The target is an AlpA family phage regulatory protein from Bartonella, and the binder is a 122-residue nanobody (VHH).

Target sequence: MNEEKLTASIEKISLFEQALLSMRLQRLVNIQDLSIYLGMSMTYIRELVKIGAFPKPIQEGRYLKWDLVEIDRYIEAKKTERDSVELS

Starting nanobody: QVQLAESGGGLVQAGGSLRLSCAASGRTDSIEFMGWFRQAPGKERDFVAGIITLFGNTYYADSVKGRFTITRDNYKNTLYLQMDSLKPEDTAVYYCKGVLAGRFVSEGYIVWGQGTLVTVSS

Predicted starting complex, target first:
Amino acid sequence: MNEEKLTASIEKISLFEQALLSMRLQRLVNIQDLSIYLGMSMTYIRELVKIGAFPKPIQEGRYLKWDLVEIDRYIEAKKTERDSVELS
Amino acid sequence: QVQLAESGGGLVQAGGSLRLSCAASGRTDSIEFMGWFRQAPGKERDFVAGIITLFGNTYYADSVKGRFTITRDNYKNTLYLQMDSLKPEDTAVYYCKGVLAGRFVSEGYIVWGQGTLVTVSS
């Protein structure tokens, strides 16, 4: 019987899958996770916030978090702006 | 490594125009942001205008909207600031700023040019 090996394999898949789902379902993210999500450096994100070109973070105690719903909306708005210029 | 060199500053009368240039040299494919900032005597550096690499969008400080136009020549890796309808309050040292990605995408760093003086006389 390889129940123990099968259970360990299911746990590995579940942990990996849970990490992926947590990342996808995680609504508030720190700047490091946001940087990875967007493929933008943390310095770049901070610069864009400073100049008003990016969604403002939410202050959660001593930490700053971004709402991925707002981030996704921001990206879609930029795509719409790009497409409107090309159509005009 | 990236270096930024500004040019085009000078003395101009109110209502006049100037065009600033910022030439980027080195490993310019790592540039995520280029923009113009200015510093009047005794004041902090204030944002003027910027271009982000994401979709090429431009951003302007409220004080310069409609008067200044930022553009970038990606072939020459040169950032331009066309300044029209200049006012005495536009007098400042204008700095080019770059934000660059490091070896790892999540890390970045800032590069400044040496600045170019713009003086607008009444």

The site is mostly helical and draws on two stretches of the target, Q32 to A53 and Y74 to R82. Numbering is sequential along each chain and follows no antibody scheme. All structures and outcomes here are computed predictions, with no binding measurements behind them. The starting nanobody, which cannot be placed reliably on the target, serves as the first running best.

## Candidate 1: N57Y/Y59G/V99T/G108L

The N57Y/Y59G/V99T/G108L variant is predicted to be less able to bind than the start, and is dropped. Neither design has a dependable pose, so contacts cannot explain the result or single out any of these CDR2 and CDR3 changes.

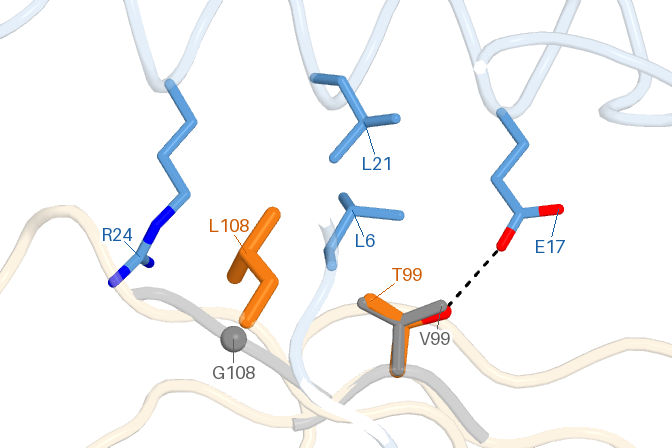
G108L and V99T, with the old binder laid onto the new pose, old side chains in gray, new ones in orange, and target L6, E17, L21 and R24 in blue. Dashes in these pictures mark polar contacts in a single prediction; some don't hold up in repeat predictions, and the text doesn't count them.

## Candidate 2: N57F

Following N57F, the target is expected to be bound better than by the running best. A defined pose emerges, with this CDR2 ring against target K78, E81 and R82. Their long side chains have nonpolar stems, which probably suit phenylalanine better than a small amide. N57F is carried forward.

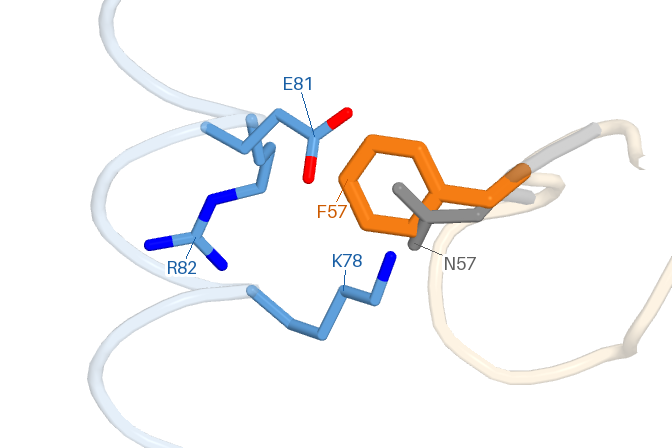
N57F with target K78, E81 and R82.

## Candidate 3: Y59F

The prediction is that Y59F weakens binding. In CDR2, Y59 touches target A53 and hydrogen bonds to K78. Phenylalanine lies against target I51, G52 and A53, but the extra packing apparently does not repay the lost bond. Y59 stays.

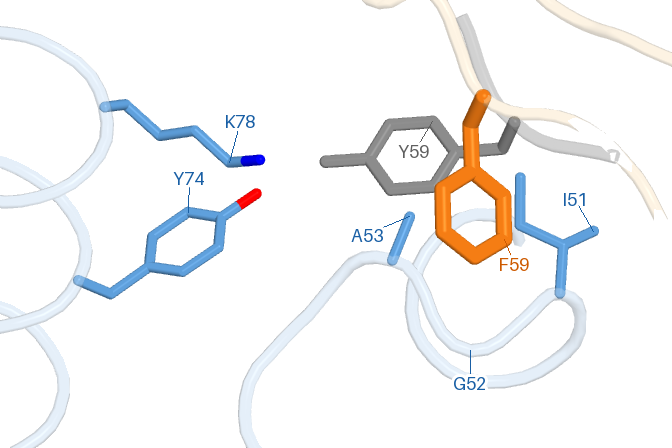
Y59F with target I51, G52, A53, Y74 and K78.

## Candidate 4: V99I

In the V99I variant, the modelled interaction is strengthened. This CDR3 residue meets target T43, Y44 and E47 both before and after, so the extra carbon may fill the same space more snugly. Binder K97 also ceases to sit near the like charge of target K50, which may help. V99I joins N57F in the running best.

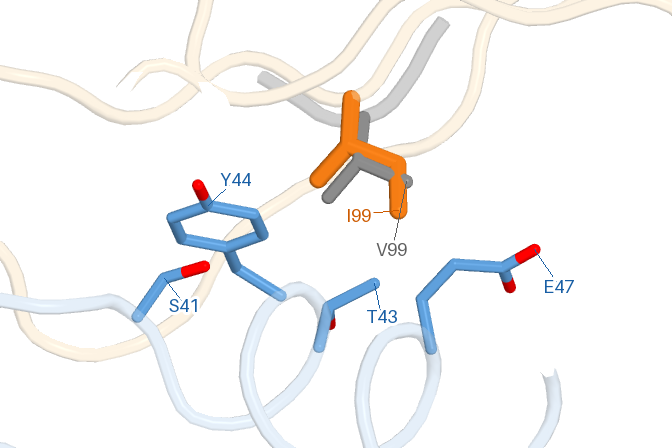
V99I with target S41, T43, Y44 and E47.

## Candidate 5: Y59F

Carrying Y59F, now alongside I99, the predicted complex appears less stable than the running best. The bond to target K78 again gives way to added packing on I51 and G52. Binder F55 gains target I75, but binder F33 loses target I51 and binder L54 loses target Y74 and K78. The change is dropped.

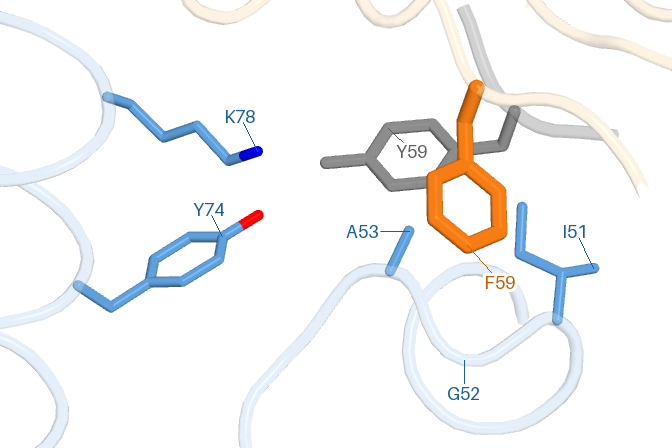
Y59F beside target I51, G52, A53, Y74 and K78.

## Candidate 6: K97R

As a result of K97R, predicted affinity decreases sharply. K97 in CDR3 rests against target E47 and forms a salt bridge with it, whereas the variant has no reliable pose. Arginine keeps the charge, so its longer reach or broader tip may be the problem. K97 stays.

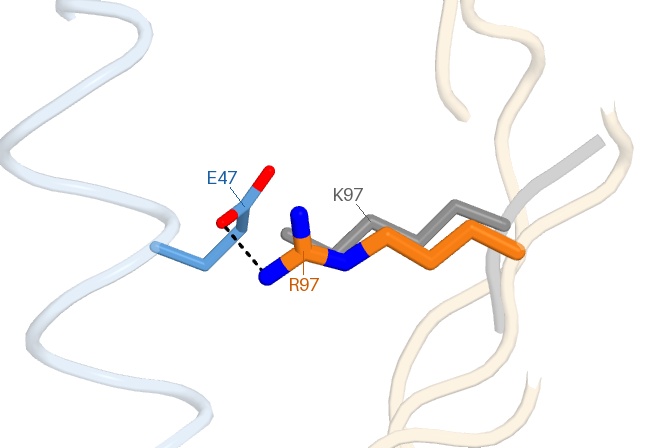
K97R with target E47.

## Candidate 7: F33W

The F33W variant is predicted to be far less able to bind. F33 in CDR1 sits against target Y44, E47 and I51, and with tryptophan the binder cannot be placed with confidence. The double ring is probably too large for this space, and it is not kept.

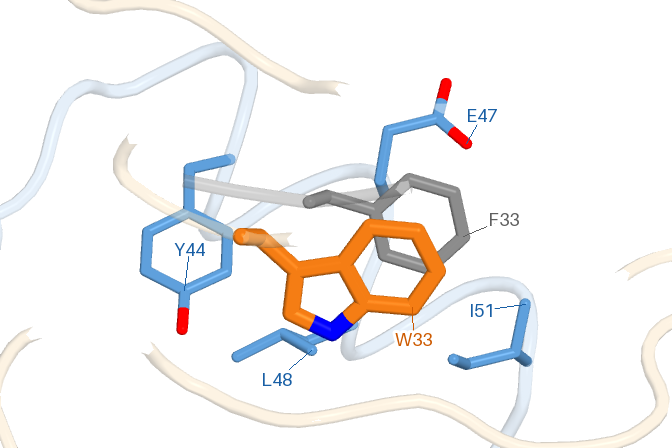
F33W with target Y44, E47, L48 and I51.

## Candidate 8: F55W

Following F55W, binding is expected to be far weaker than with the running best. This CDR2 ring shifts from target K78, K79 and R82 to I75, K78 and K79. Binder T53 loses a hydrogen bond to target Y44, and binder L54 leaves target Y74 and K78, suggesting that the added bulk displaces the loop. F55 stays.

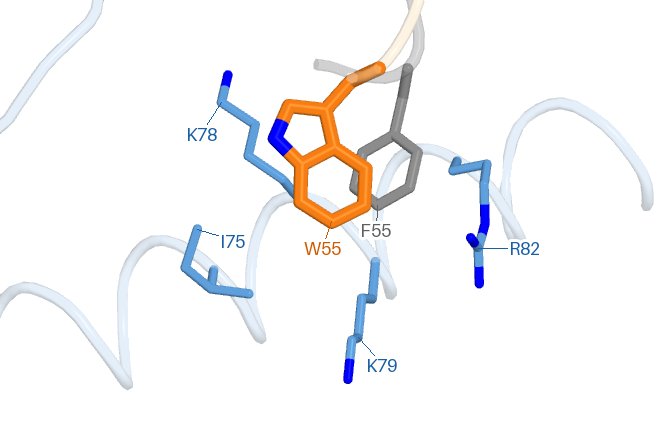
F55W with target I75, K78, K79 and R82.

## Candidate 9: E32T

The prediction is that E32T greatly weakens binding. E32 in CDR1 hydrogen bonds to the backbone and side chain of target S41, lies against S41 and Y44, and bonds to Y44 through its own backbone. Threonine, probably too short to reproduce this network, yields no trustworthy pose. E32 stays.

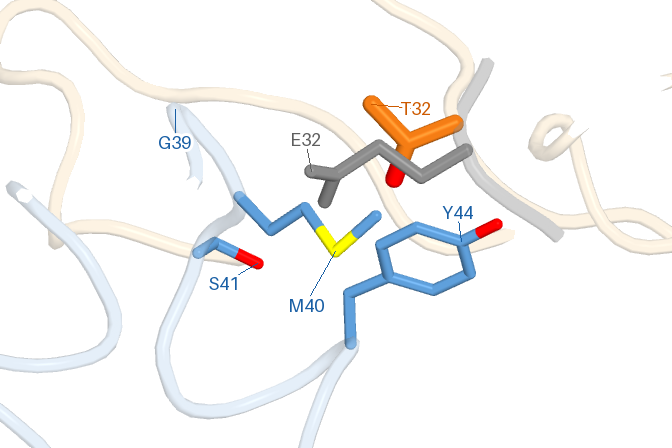
E32T with target G39, M40, S41 and Y44.

## Candidate 10: F55L

In the F55L variant, the modelled interaction is weakened. Leucine keeps target K78 and R82 but misses K79, and binder L54 loses target K78. It seems to cover less of this helix than a flat ring does, and the change is dropped.

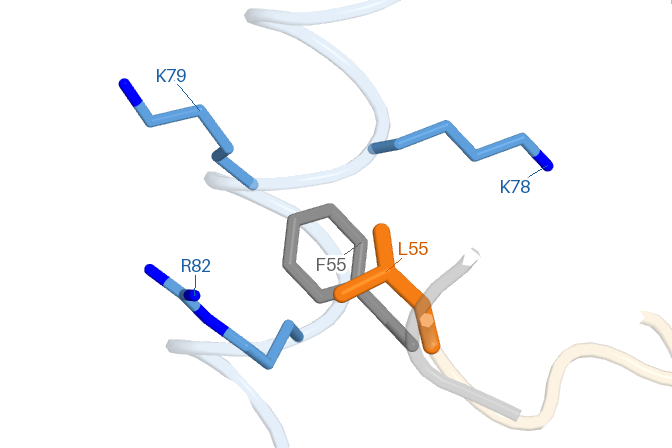
F55L with target K78, K79 and R82.

## Candidate 11: E32K

Carrying E32K, the computed complex appears much less stable than the running best. No clear pose remains. Lysine has length but reverses the charge, and its tip cannot accept hydrogen bonds, which is probably what target S41 calls for. E32 is retained.

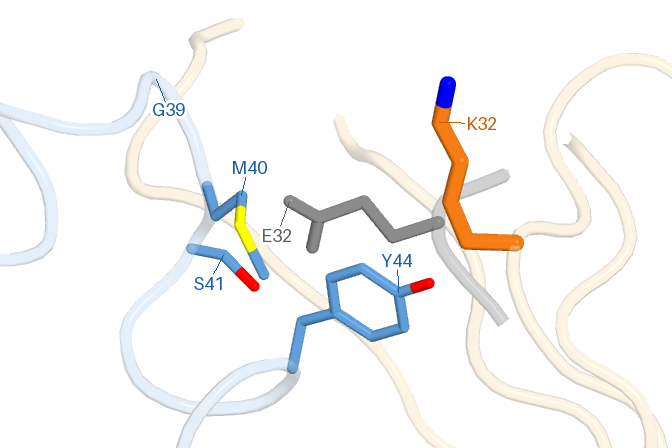
E32K with target G39, M40, S41 and Y44.

## Candidate 12: T53L

As a result of T53L, predicted affinity decreases. T53 in CDR2 bonds to target Y44 through both backbone and hydroxyl, and leucine keeps only the backbone bond. Binder L54 also comes away from target Y74 and K78, so either loss could contribute. T53 stays.

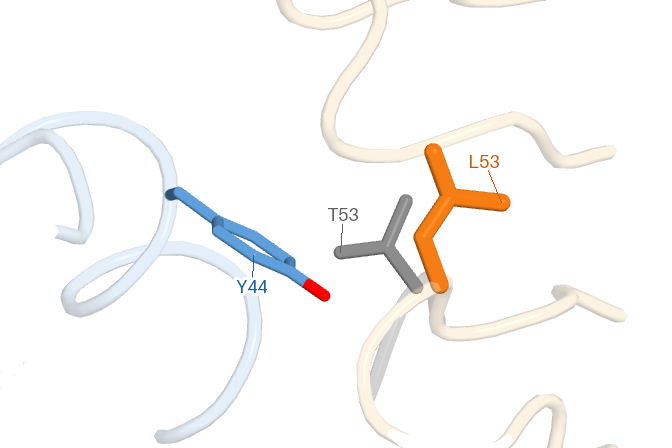
T53L with target Y44.

## Candidate 13: Y59W

The Y59W variant is predicted to be less able to bind. Tryptophan trades the bond to target K78 for one to the I51 backbone, and touches I51 and G52 as well as A53. Binder F55 gains target I75, but binder F33, T53 and L54 lose contacts with target I51, Y44 and Y74, respectively. The larger ring may unsettle its neighbors, and it is not kept.

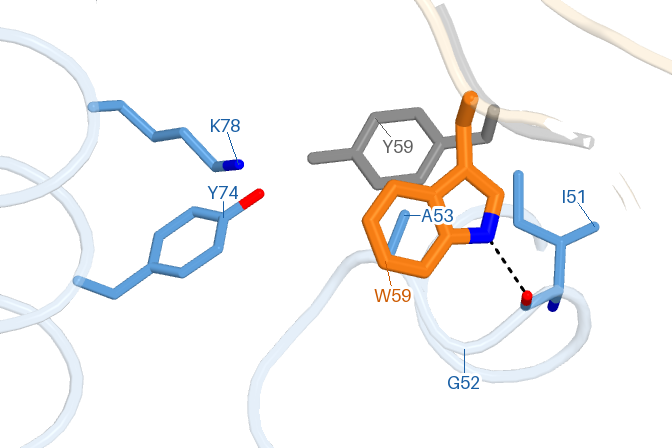
Y59W with target I51, G52, A53, Y74 and K78.

## Candidate 14: F57N

Following F57N, a return to the starting residue, the target is expected to be bound less well. Asparagine still touches target K78 and hydrogen bonds to E81, but gives up the packing against E81 and R82. Binder T53 loses a bond to target Y44, and binder L54 loses target K78. The ring's broad surface seems worth more than the new bond, and F57 stays.

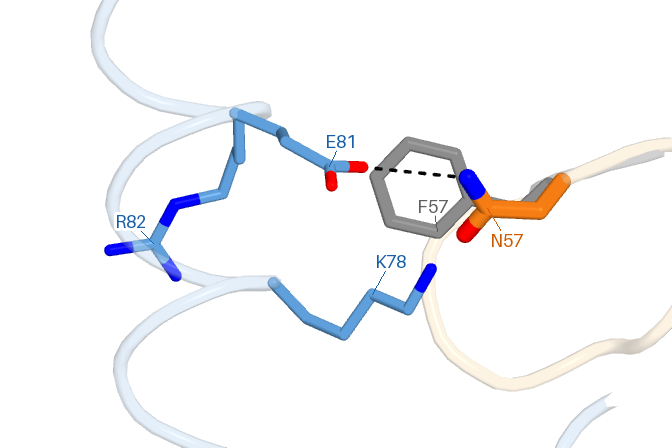
F57N with target K78, E81 and R82.

## Candidate 15: I99Q

The prediction is that I99Q weakens binding severely. Isoleucine nestles against target T43, Y44 and E47, while the glutamine variant has no dependable placement. A flexible polar amide is probably costly to bury here. I99 stays.

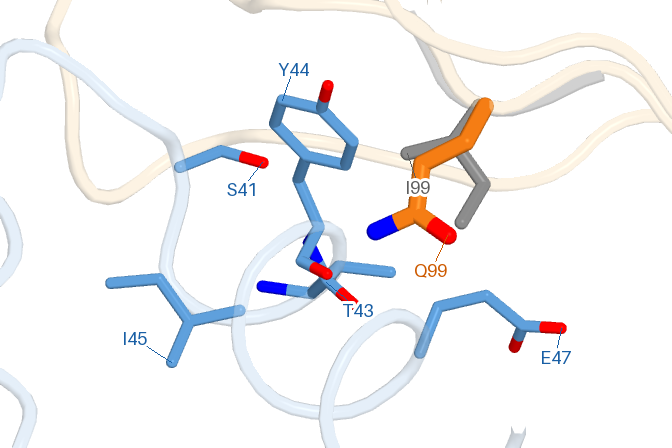
I99Q laid onto the earlier design's pose, with target S41, T43, Y44, I45 and E47.

## Candidate 16: F33Y/I52D/Y59F/F104G

In the F33Y/I52D/Y59F/F104G variant, the modelled interaction is strengthened, and all four changes are carried forward. In CDR2, I52 lies against target Y44 and L48, whereas D52 leaves L48 and both touches and hydrogen bonds to Y44. Binder Y33 keeps target Y44 and E47 but loses I51. Binder F59 gives up the bond to target K78 and packs against L48, A53 and K78. Position 104 in CDR3 has no lasting target contact in either form.

Elsewhere, the backbone of binder F55 gains a bond to target R82, and binder F57 gains target I75 and K79. Target Y44 loses its bonds to binder T53 and the E32 backbone. The binder may have reseated with D52 as the new partner for that tyrosine, which could explain why Y59F is tolerated here despite faring worse alone. No single change can be credited.

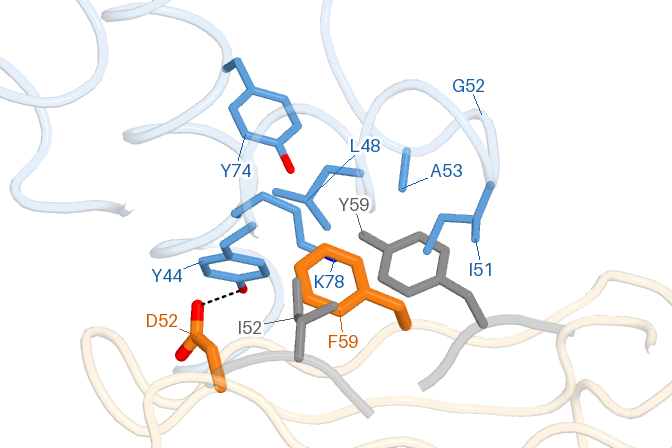
Y59F and I52D with target Y44, L48, I51, G52, A53, Y74 and K78.

## Candidate 17: D52R

Carrying D52R, the predicted complex appears far less stable than the running best. Aspartate touches and hydrogen bonds to target Y44, while arginine leaves no reliable pose. A long, positive side chain probably fits poorly where the more compact isoleucine and aspartate are both accommodated. D52 stays.

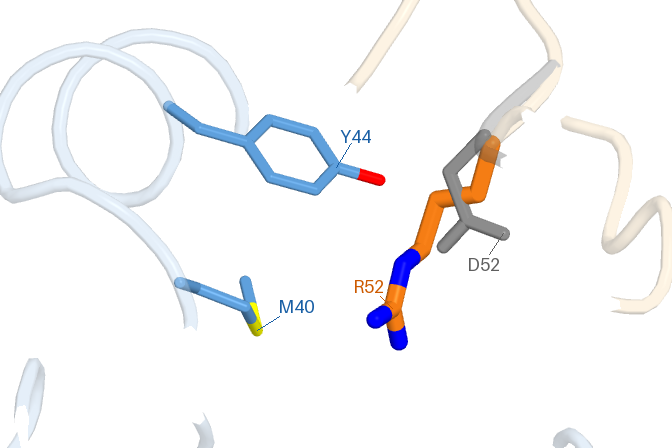
D52R laid onto the earlier design's pose, with target M40 and Y44.

## The overall best

Candidate 16 is the overall best, combining F33Y/I52D/N57F/Y59F/V99I/F104G. It is predicted to bind far better than the start, with moderate confidence in the modelled interface.

Final sequence: QVQLAESGGGLVQAGGSLRLSCAASGRTDSIEYMGWFRQAPGKERDFVAGIDTLFGFTFYADSVKGRFTITRDNYKNTLYLQMDSLKPEDTAVYYCKGILAGRGVSEGYIVWGQGTLVTVSS

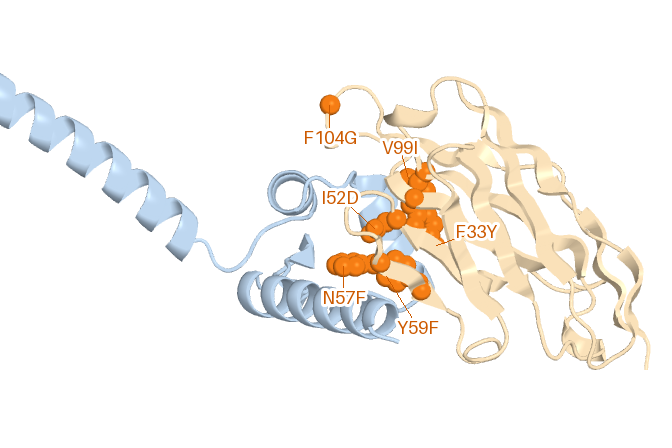
The whole final complex, with the target pale blue, the binder pale orange and side chains that differ from the start as orange spheres.

## What this target wants

Around target S41 to E47, the predictions favor closely sized partners. On the binder, these are glutamate at 32 to bond with target S41, lysine at 97 to pair with target E47, and isoleucine at 99 and a single aromatic ring at 33 to pack against target Y44 and E47. They also appear to favor a short polar partner for target Y44, supplied by binder T53 in earlier designs and D52 in the final one.

Along target I75 to R82, the predictions favor phenylalanines at binder 55 and 57, even though this helix is highly charged. Binder 59 does best with a single ring whose identity depends on context: tyrosine wins the direct comparisons, and phenylalanine is kept only as part of the combined change.

The predictions argue against tryptophan at binder 33, 55 or 59, arginine at 52 or 97, leucine at 53 or 55, threonine or lysine at 32, and polar amides at the packing positions 57 and 99.